Ribosome modulation factor is a small bacterial protein, and the target here was a version from Burkholderiaceae, possibly a single domain of it. The site was a largely helical surface where aromatic side chains lay among charged ones.

Target sequence: MDNNGDYWEYIAAEARQAVMQGRSKEDCPYPAGSREAWLWAEEYEVARLAPYFQAGSEAAQNGISWTACPSLPEDMRARWLLGWDYESGELQFAAFRKIEISGRTDMLIA

The starting design was an 81-residue helical minibinder: SAAEEVVKILKEMSEEDVKEILSELRSEFKEGWNDFDPDNEEEQREWLREMREIMALLEFFLELRAKRRRRRRRRRRRRRR

Structure prediction before any mutation:
């Protein structure tokens, strides 16, 4: 893997590897309270939840109803359902607030 | 949440658009993280967390599209026999 030298990408890769190796989020190698520890924890959660989005999307692609979602902890179930919504186009579990996406995207990008 | 709104929009976006937005978000996230002190500003922490979640969804979208292309190519080659 070619890491182009960005420090935060190095930290993110470490967190992804910890998830793939089945390690606990308490195995974070950075001091508690550091910005490195914060980033590692965030990347760990992203990687931990990724398979569930994929699984939900694949279920919808195969014509499986969302009611067949496995018994999962709440965060994993929510991610599975979001993937199912994306693939099916039903948008049953997507957020329903009227938020100006352009305005929020501009703020995040700017 | 902003992540759920991004999923709605993703179904209407091209892969090229998604890659461009992801590149911009990665740049903004790096800038925000470089100046970030997790002990000082809860609002900044939440803003960066939300941005990272949006980035993760864009990354998953790109991965799912690549997987579908590989499966369709393999199935078409097998069926022509």
């Amino acid at each position: 893997m070619d890491n182009n030298g960005d420090y935060w990408e190095y930290i993110a890769a470490e967190a992804r590897q910890a998830v793939m190796q089945g390690r606990s989020k308490e195995d974070c190698p950075y001091p508690a309270g550091s910005r490195e520890a914060w980033l590692w924890a965030e990347e760990y959660e992203v990687a931990r939840l990724a398979p569930y989005f994929q699984a939900g999307s694949e279920a919808a692609q195969n014509g499986i109803s969302w009611t067949a979602c496995p018994s999962l902890p709440e965060d994993m179930r929510a991610r599975w359902l979001l993937g199912w919504d994306y693939e099916s186009g039903e948008l049953q579990f997507a957020a329903f607030r009227k938020i100006e996406i352009s305005g929020r995207t501009d703020m995040l990008i700017a | 949440s902003a992540a759920e709104e991004v999923v709605k929009i993703l179904k209407e976006m091209s892969e090229e658009d998604v890659k461009e937005i992801l590149s911009e978000l990665r740049s903004e996230f790096k800038e925000g993280w470089n100046d970030f002190d997790p002990d000082n500003e809860e609002e900044q922490r939440e803003w960066l967390r939300e941005m990272r979640e949006i980035m993760a969804l864009l990354e998953f979208f790109l991965e799912l599209r690549a997987k579908r292309r590989r499966r369709r190519r393999r199935r078409r080659r097998r069926r022509r026999r």

Its second helix lay against the target's Trp8, Trp38 and Leu39, its third ran from Trp38 past Phe53 to Gln61, and its first reached Tyr86. All structures and binding outcomes here were predicted, with no affinity measurements behind them. Each mutant was made from, and compared with, the running best.

The first mutant changed glutamate 5 to arginine, glutamate 28 to lysine and arginine 65 to glutamate, one in each binder helix. None of the old residues had a steady hold on the target. Computed binding went down. Arg5 reached the target's Leu108 and Lys28 grazed Glu100 and Ser102, but the binder's Trp33 lost a hydrogen bond and its Lys30 a salt bridge. No single charge reversal could be blamed.

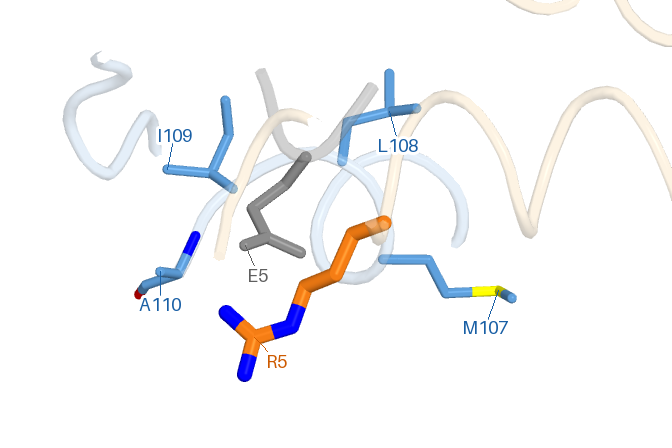
Glutamate 5 to arginine beside target residues Met107 to Ala110, with the old binder laid onto the new pose; old side chains are gray, new ones orange and target residues blue. In every panel, a dashed line is a polar contact in that particular model; the description keeps to bonds found in a majority of the models.

In the third helix, glutamate 63, which only brushed the target's Gln54, was changed to leucine. Computed binding held level. Leucine made the same glancing contact, suggesting that it had little surface to bury there.

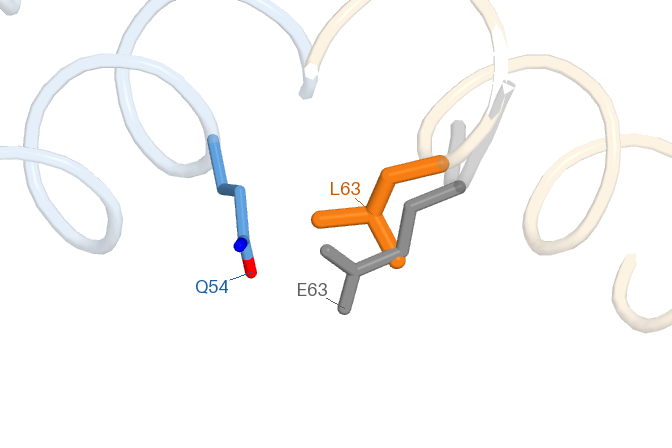
Glutamate 63 to leucine, with the target's Gln54.

Mutating proline 38 to glycine altered a binder loop where the ring rested on the target's Ser34. The change was computed to be neutral. Glycine kept no steady contact, so the proline's small patch was apparently dispensable.

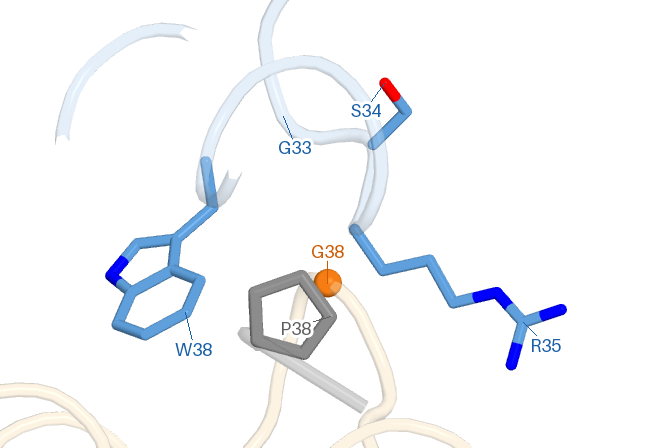
Proline 38 to glycine, with the target's Gly33, Ser34, Arg35 and Trp38.

Arginine 45, a third-helix residue at the fringe of the target's Trp38, was changed to glutamine. Predicted binding stayed about the same. Glutamine lay against Trp38 and hydrogen-bonded to it, but the binder's salt bridges to Arg79 and Glu58 disappeared, perhaps offsetting the gain.

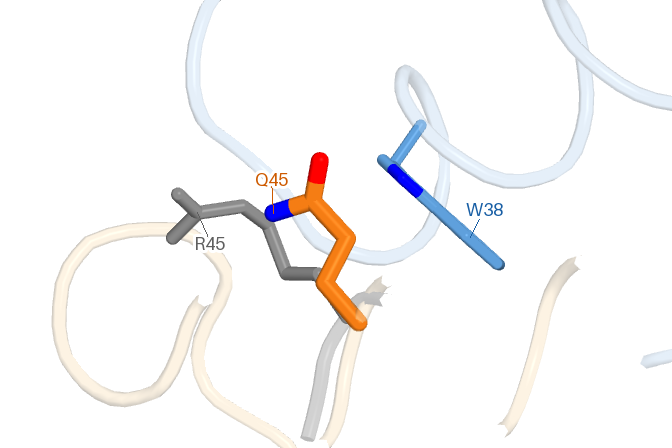
Arginine 45 to glutamine, with the target's Trp38.

Farther along that helix, phenylalanine 61 made only slight contact with the target's Tyr86 and was changed to alanine. This was computed to be favorable, and the mutant became the running best. Ala61 packed against Tyr86, as did the binder's Leu64. The bulky ring had probably kept the helix from settling onto the tyrosine.

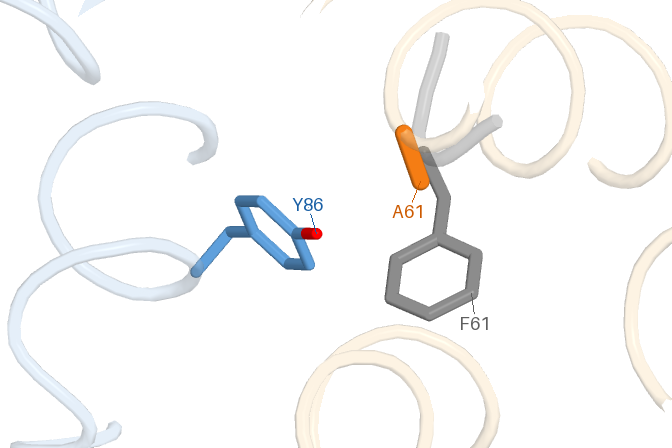
Phenylalanine 61 to alanine, with the target's Tyr86.

Another mutant combined glutamate 31 to threonine, arginine 45 to leucine and arginine 68 to histidine. Glu31 had no lasting target contact, Arg45 skimmed Trp38, and Arg68 formed a salt bridge with the target's Glu87. Computed binding scarcely moved. Thr31 stayed clear, Leu45 rested on Trp38, and His68 traded the salt bridge for a hydrogen bond to Gln61. Gains and losses may have cancelled.

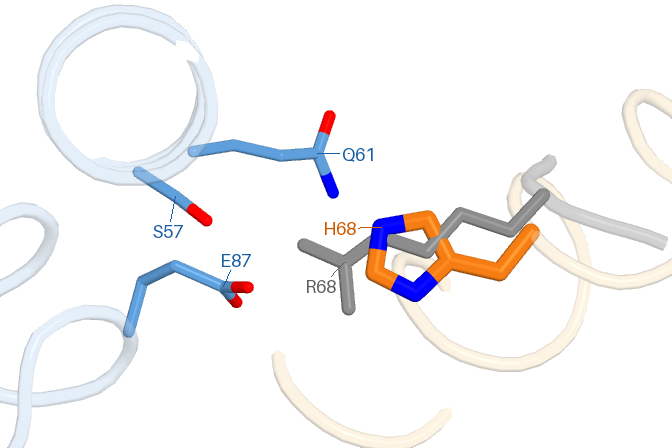
Arginine 68 to histidine, with the target's Ser57, Gln61 and Glu87.

In the first helix, lysine 11 was changed to arginine. The lysine lay along the target's Tyr86 and Glu87 and hydrogen-bonded to the Glu87 backbone. The substitution was neutral in the computation. Arginine kept the Tyr86 contact and the hydrogen bond, as suited another long, positively charged donor.

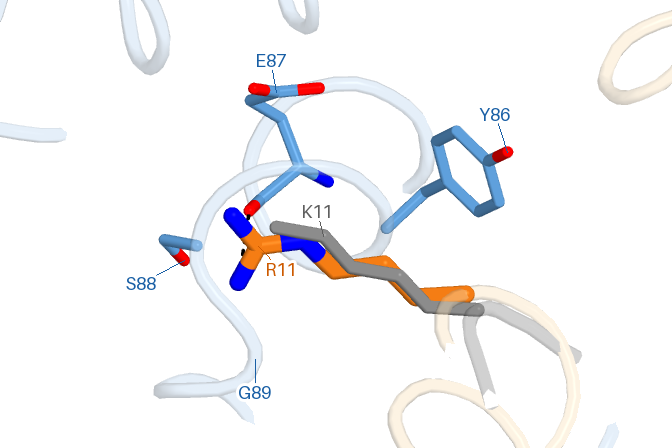
Lysine 11 to arginine, with target residues Tyr86 to Gly89.

The same lysine 11, with its packing and its bond to the target's backbone, was next changed to methionine. Computed binding fell sharply. Methionine touched Tyr86, Gly89 and Leu91 but could not donate the hydrogen bond. The binder shifted, and its distant Phe29 and Trp33 lost contacts. A charged donor at position 11 therefore seemed to help hold the whole binder in register.

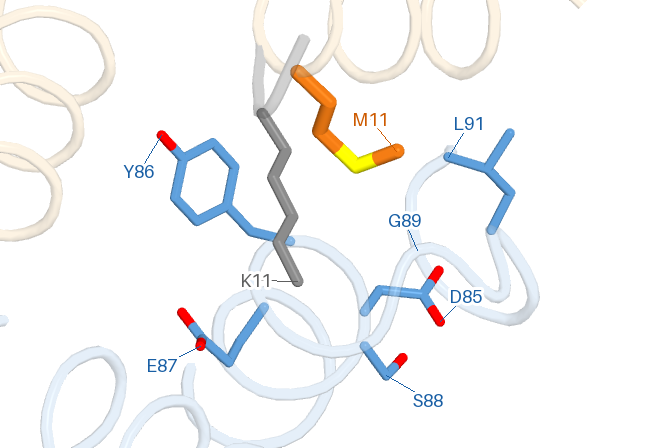
Lysine 11 to methionine, with target residues Asp85 to Gly89 and Leu91.

Three mutations were then made together: lysine 11 to valine, tryptophan 33 to threonine and arginine 52 to isoleucine. Lys11 bonded to the target's Glu87 backbone. Trp33, in the second helix, nestled among Tyr7, Trp8, Ile11, Arg35, Glu36, Trp38 and Leu39 and hydrogen-bonded with Arg35. Arg52, in the third, lay on Val46 and paired with Glu43. The combination was computed to be strongly unfavorable. No reliable bound arrangement emerged, plausibly because all three helices lost a foothold at once, though the effects could not be separated.

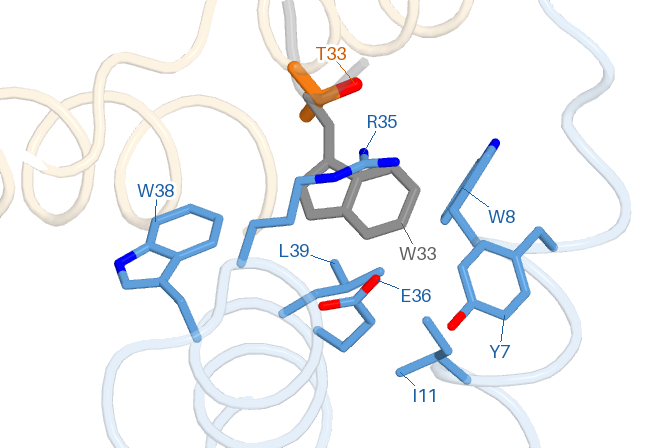
Tryptophan 33 to threonine, laid onto the earlier pose, with the target's Tyr7, Trp8, Ile11, Arg35, Glu36, Trp38 and Leu39.

Phenylalanine 60, which covered the target's Ala50 and Phe53 from the third helix, was changed to aspartate. Computed binding went up, making this the running best, with Ala61 retained. The binder repositioned. Asp60 still touched Phe53, hydrogen-bonded through its backbone to Gln54, and took over from the binder's Glu53 as the salt-bridge partner of the target's Arg79. The binder's Leu57 also came to rest on Arg79. A patch that looked hydrophobic apparently rewarded a short acid able to reach the nearby positive charge.

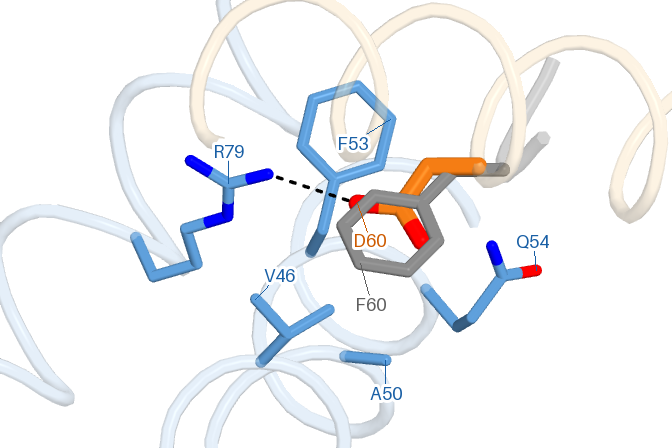
Phenylalanine 60 to aspartate, with the target's Val46, Ala50, Phe53, Gln54 and Arg79.

Arginine 49, in the same helix, was salt-bridged to the target's Glu42 and was changed to lysine. The prediction showed no real difference. Lysine stayed against Glu42 without the bridge, and the binder moved, suggesting that this ion pair was not essential.

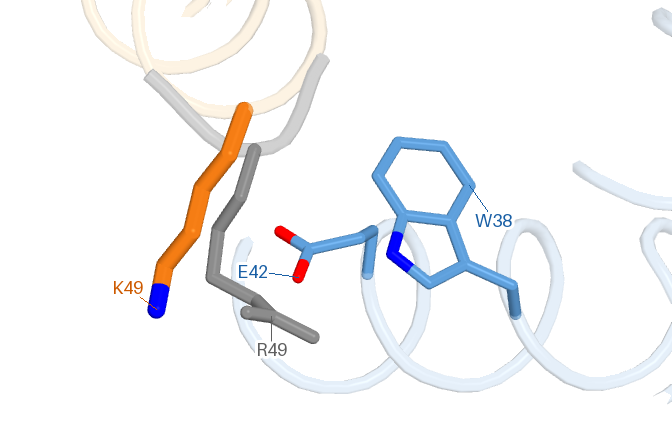
Arginine 49 to lysine, with the target's Trp38 and Glu42.

A single mutation, tryptophan 33 to arginine, replaced the ring lodged among the target's Tyr7, Trp8, Ile11, Trp38 and their neighbors. It was computed to be unfavorable. Arginine touched only Trp8 and Leu39 and lost the hydrogen bonds with Arg35, while the binder's Phe29 slipped off Trp38. A flexible, charged chain was probably a poor substitute for a broad ring in this largely nonpolar pocket.

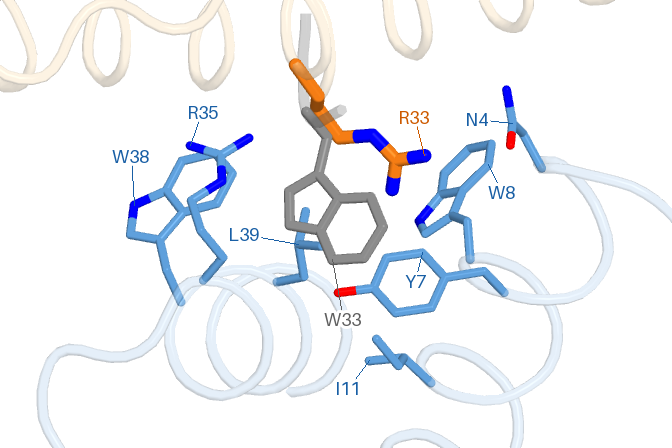
Tryptophan 33 to arginine, with the target's Asn4, Tyr7, Trp8, Ile11, Arg35, Trp38 and Leu39.

The change of arginine 45 to leucine was then tried alone, at the edge of the target's Trp38. Computed binding was essentially unchanged. Leucine sat against the ring and the binder shifted, but, as with glutamine, closer contact brought no net benefit.

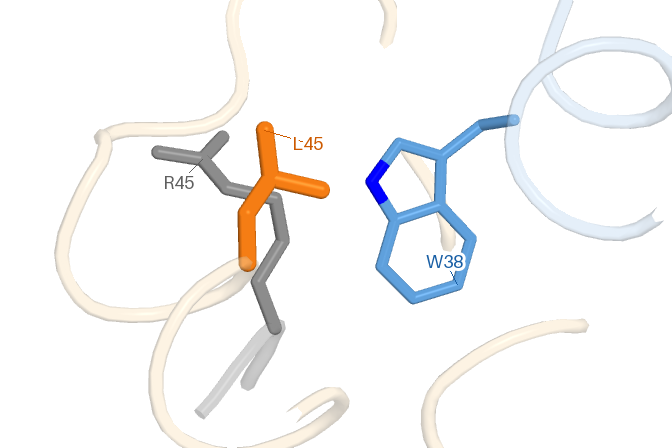
Arginine 45 to leucine, with the target's Trp38.

A further mutant joined glutamate 4 to methionine, tryptophan 33 to aspartate and arginine 52 to asparagine. Glu4, in the first helix, touched the target's Ala94, Trp33 filled its pocket, and Arg52 paired with Glu43. Computed binding dropped steeply, and no dependable complex was predicted. Losing the tryptophan probably contributed, given the arginine mutant. Both mutants without a reliable complex had also lost Arg52, but its share was never isolated.

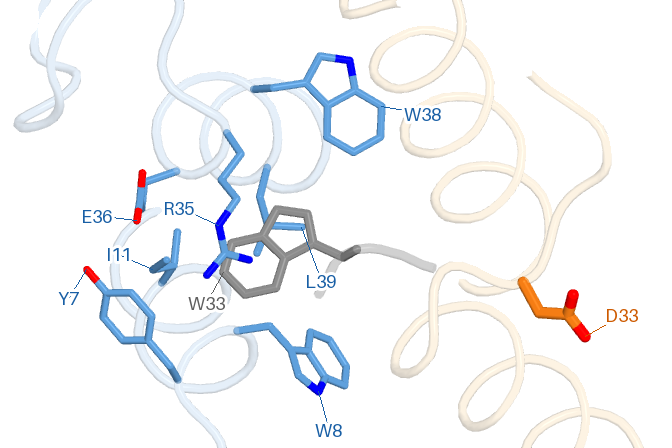
Tryptophan 33 to aspartate, laid onto the earlier pose, with the target's Tyr7, Trp8, Ile11, Arg35, Glu36, Trp38 and Leu39.

Glutamate 5, which by now grazed the target's Phe96, was changed to aspartate. The effect on computed binding was negligible. Aspartate brushed Lys98 instead, keeping the same charge at what seemed a peripheral position.

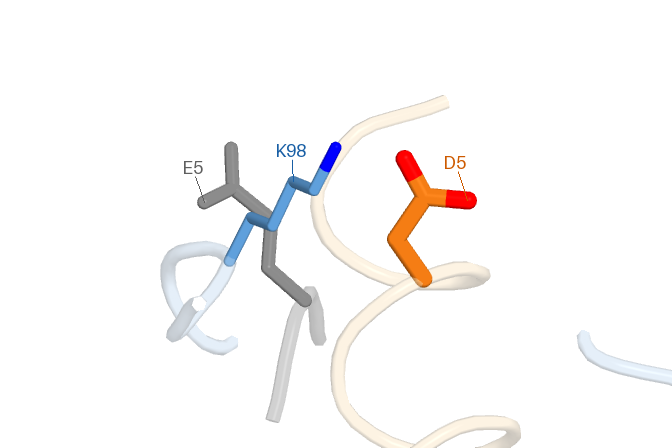
Glutamate 5 to aspartate, with the old binder laid onto the new pose and the target's Lys98.

The next mutant carried lysine 11 to arginine, leucine 64 to valine and lysine 67 to arginine. Lys11 held the target's Tyr86 and the Glu87 backbone, Leu64 contacted Phe53, Gln54, Ser57 and Tyr86, and Lys67 paired with Glu58. The set was computed to be favorable and became the running best. Arg11 stayed on Tyr86 while forming a salt bridge and a hydrogen bond with Asp85, the latter to its backbone. Val64 kept most of leucine's packing, and its backbone bonded to Gln54. Arg67 retained the Glu58 bridge and leaned on Gln54. A closer fit around Tyr86 and Gln54 may explain the gain, but no one mutation earned the credit; Arg11 alone had been neutral in an earlier background.

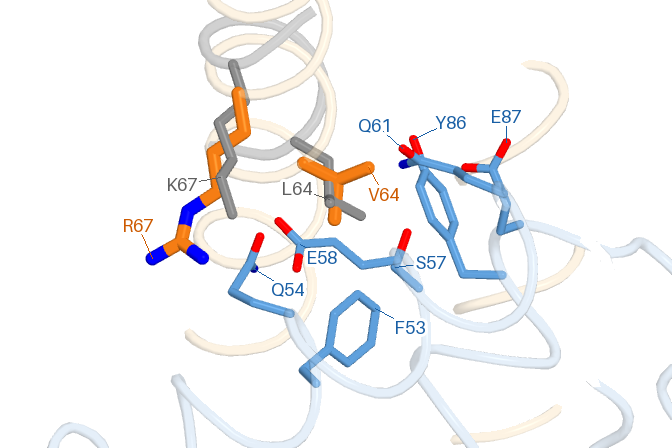
Leucine 64 to valine and lysine 67 to arginine, with the target's Phe53, Gln54, Ser57, Glu58, Gln61, Tyr86 and Glu87.

That mutant was the best overall, carrying Arg11, Asp60, Ala61, Val64 and Arg67. Its interface was confidently modelled, and its computed binding was far better than the starting design's.

Final sequence: SAAEEVVKILREMSEEDVKEILSELRSEFKEGWNDFDPDNEEEQREWLREMREIMALLEDALEVRARRRRRRRRRRRRRRR

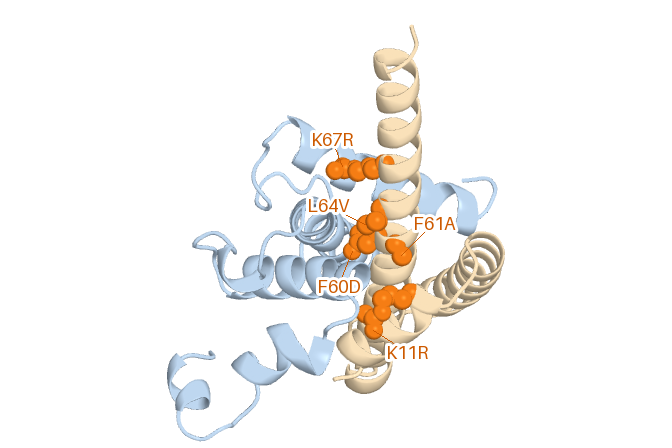
The final complex, with the target pale blue, the binder pale orange and the side chains that differ from the start as orange spheres.

The predictions favored a binder that held several separate patches of this target. At binder position 33 they favored tryptophan, flanked by Phe29, in the pocket around the target's Trp8 and Trp38. At position 11 they favored lysine or arginine, able to bond to the backbone near Tyr86. Along the third helix they favored a short acid at 60 facing Arg79 and a small side chain at 61 against Tyr86. Val64 and Arg67 were supported only as part of a set, and Arg52 opposite Glu43 appeared prudent to keep. Positions 38, 45, 49 and 63 tolerated the substitutions tried, without predicted gain. The changes to avoid were replacing Trp33 with a polar or charged residue, putting a nonpolar side chain at 11, and restoring the bulky rings at 60 and 61.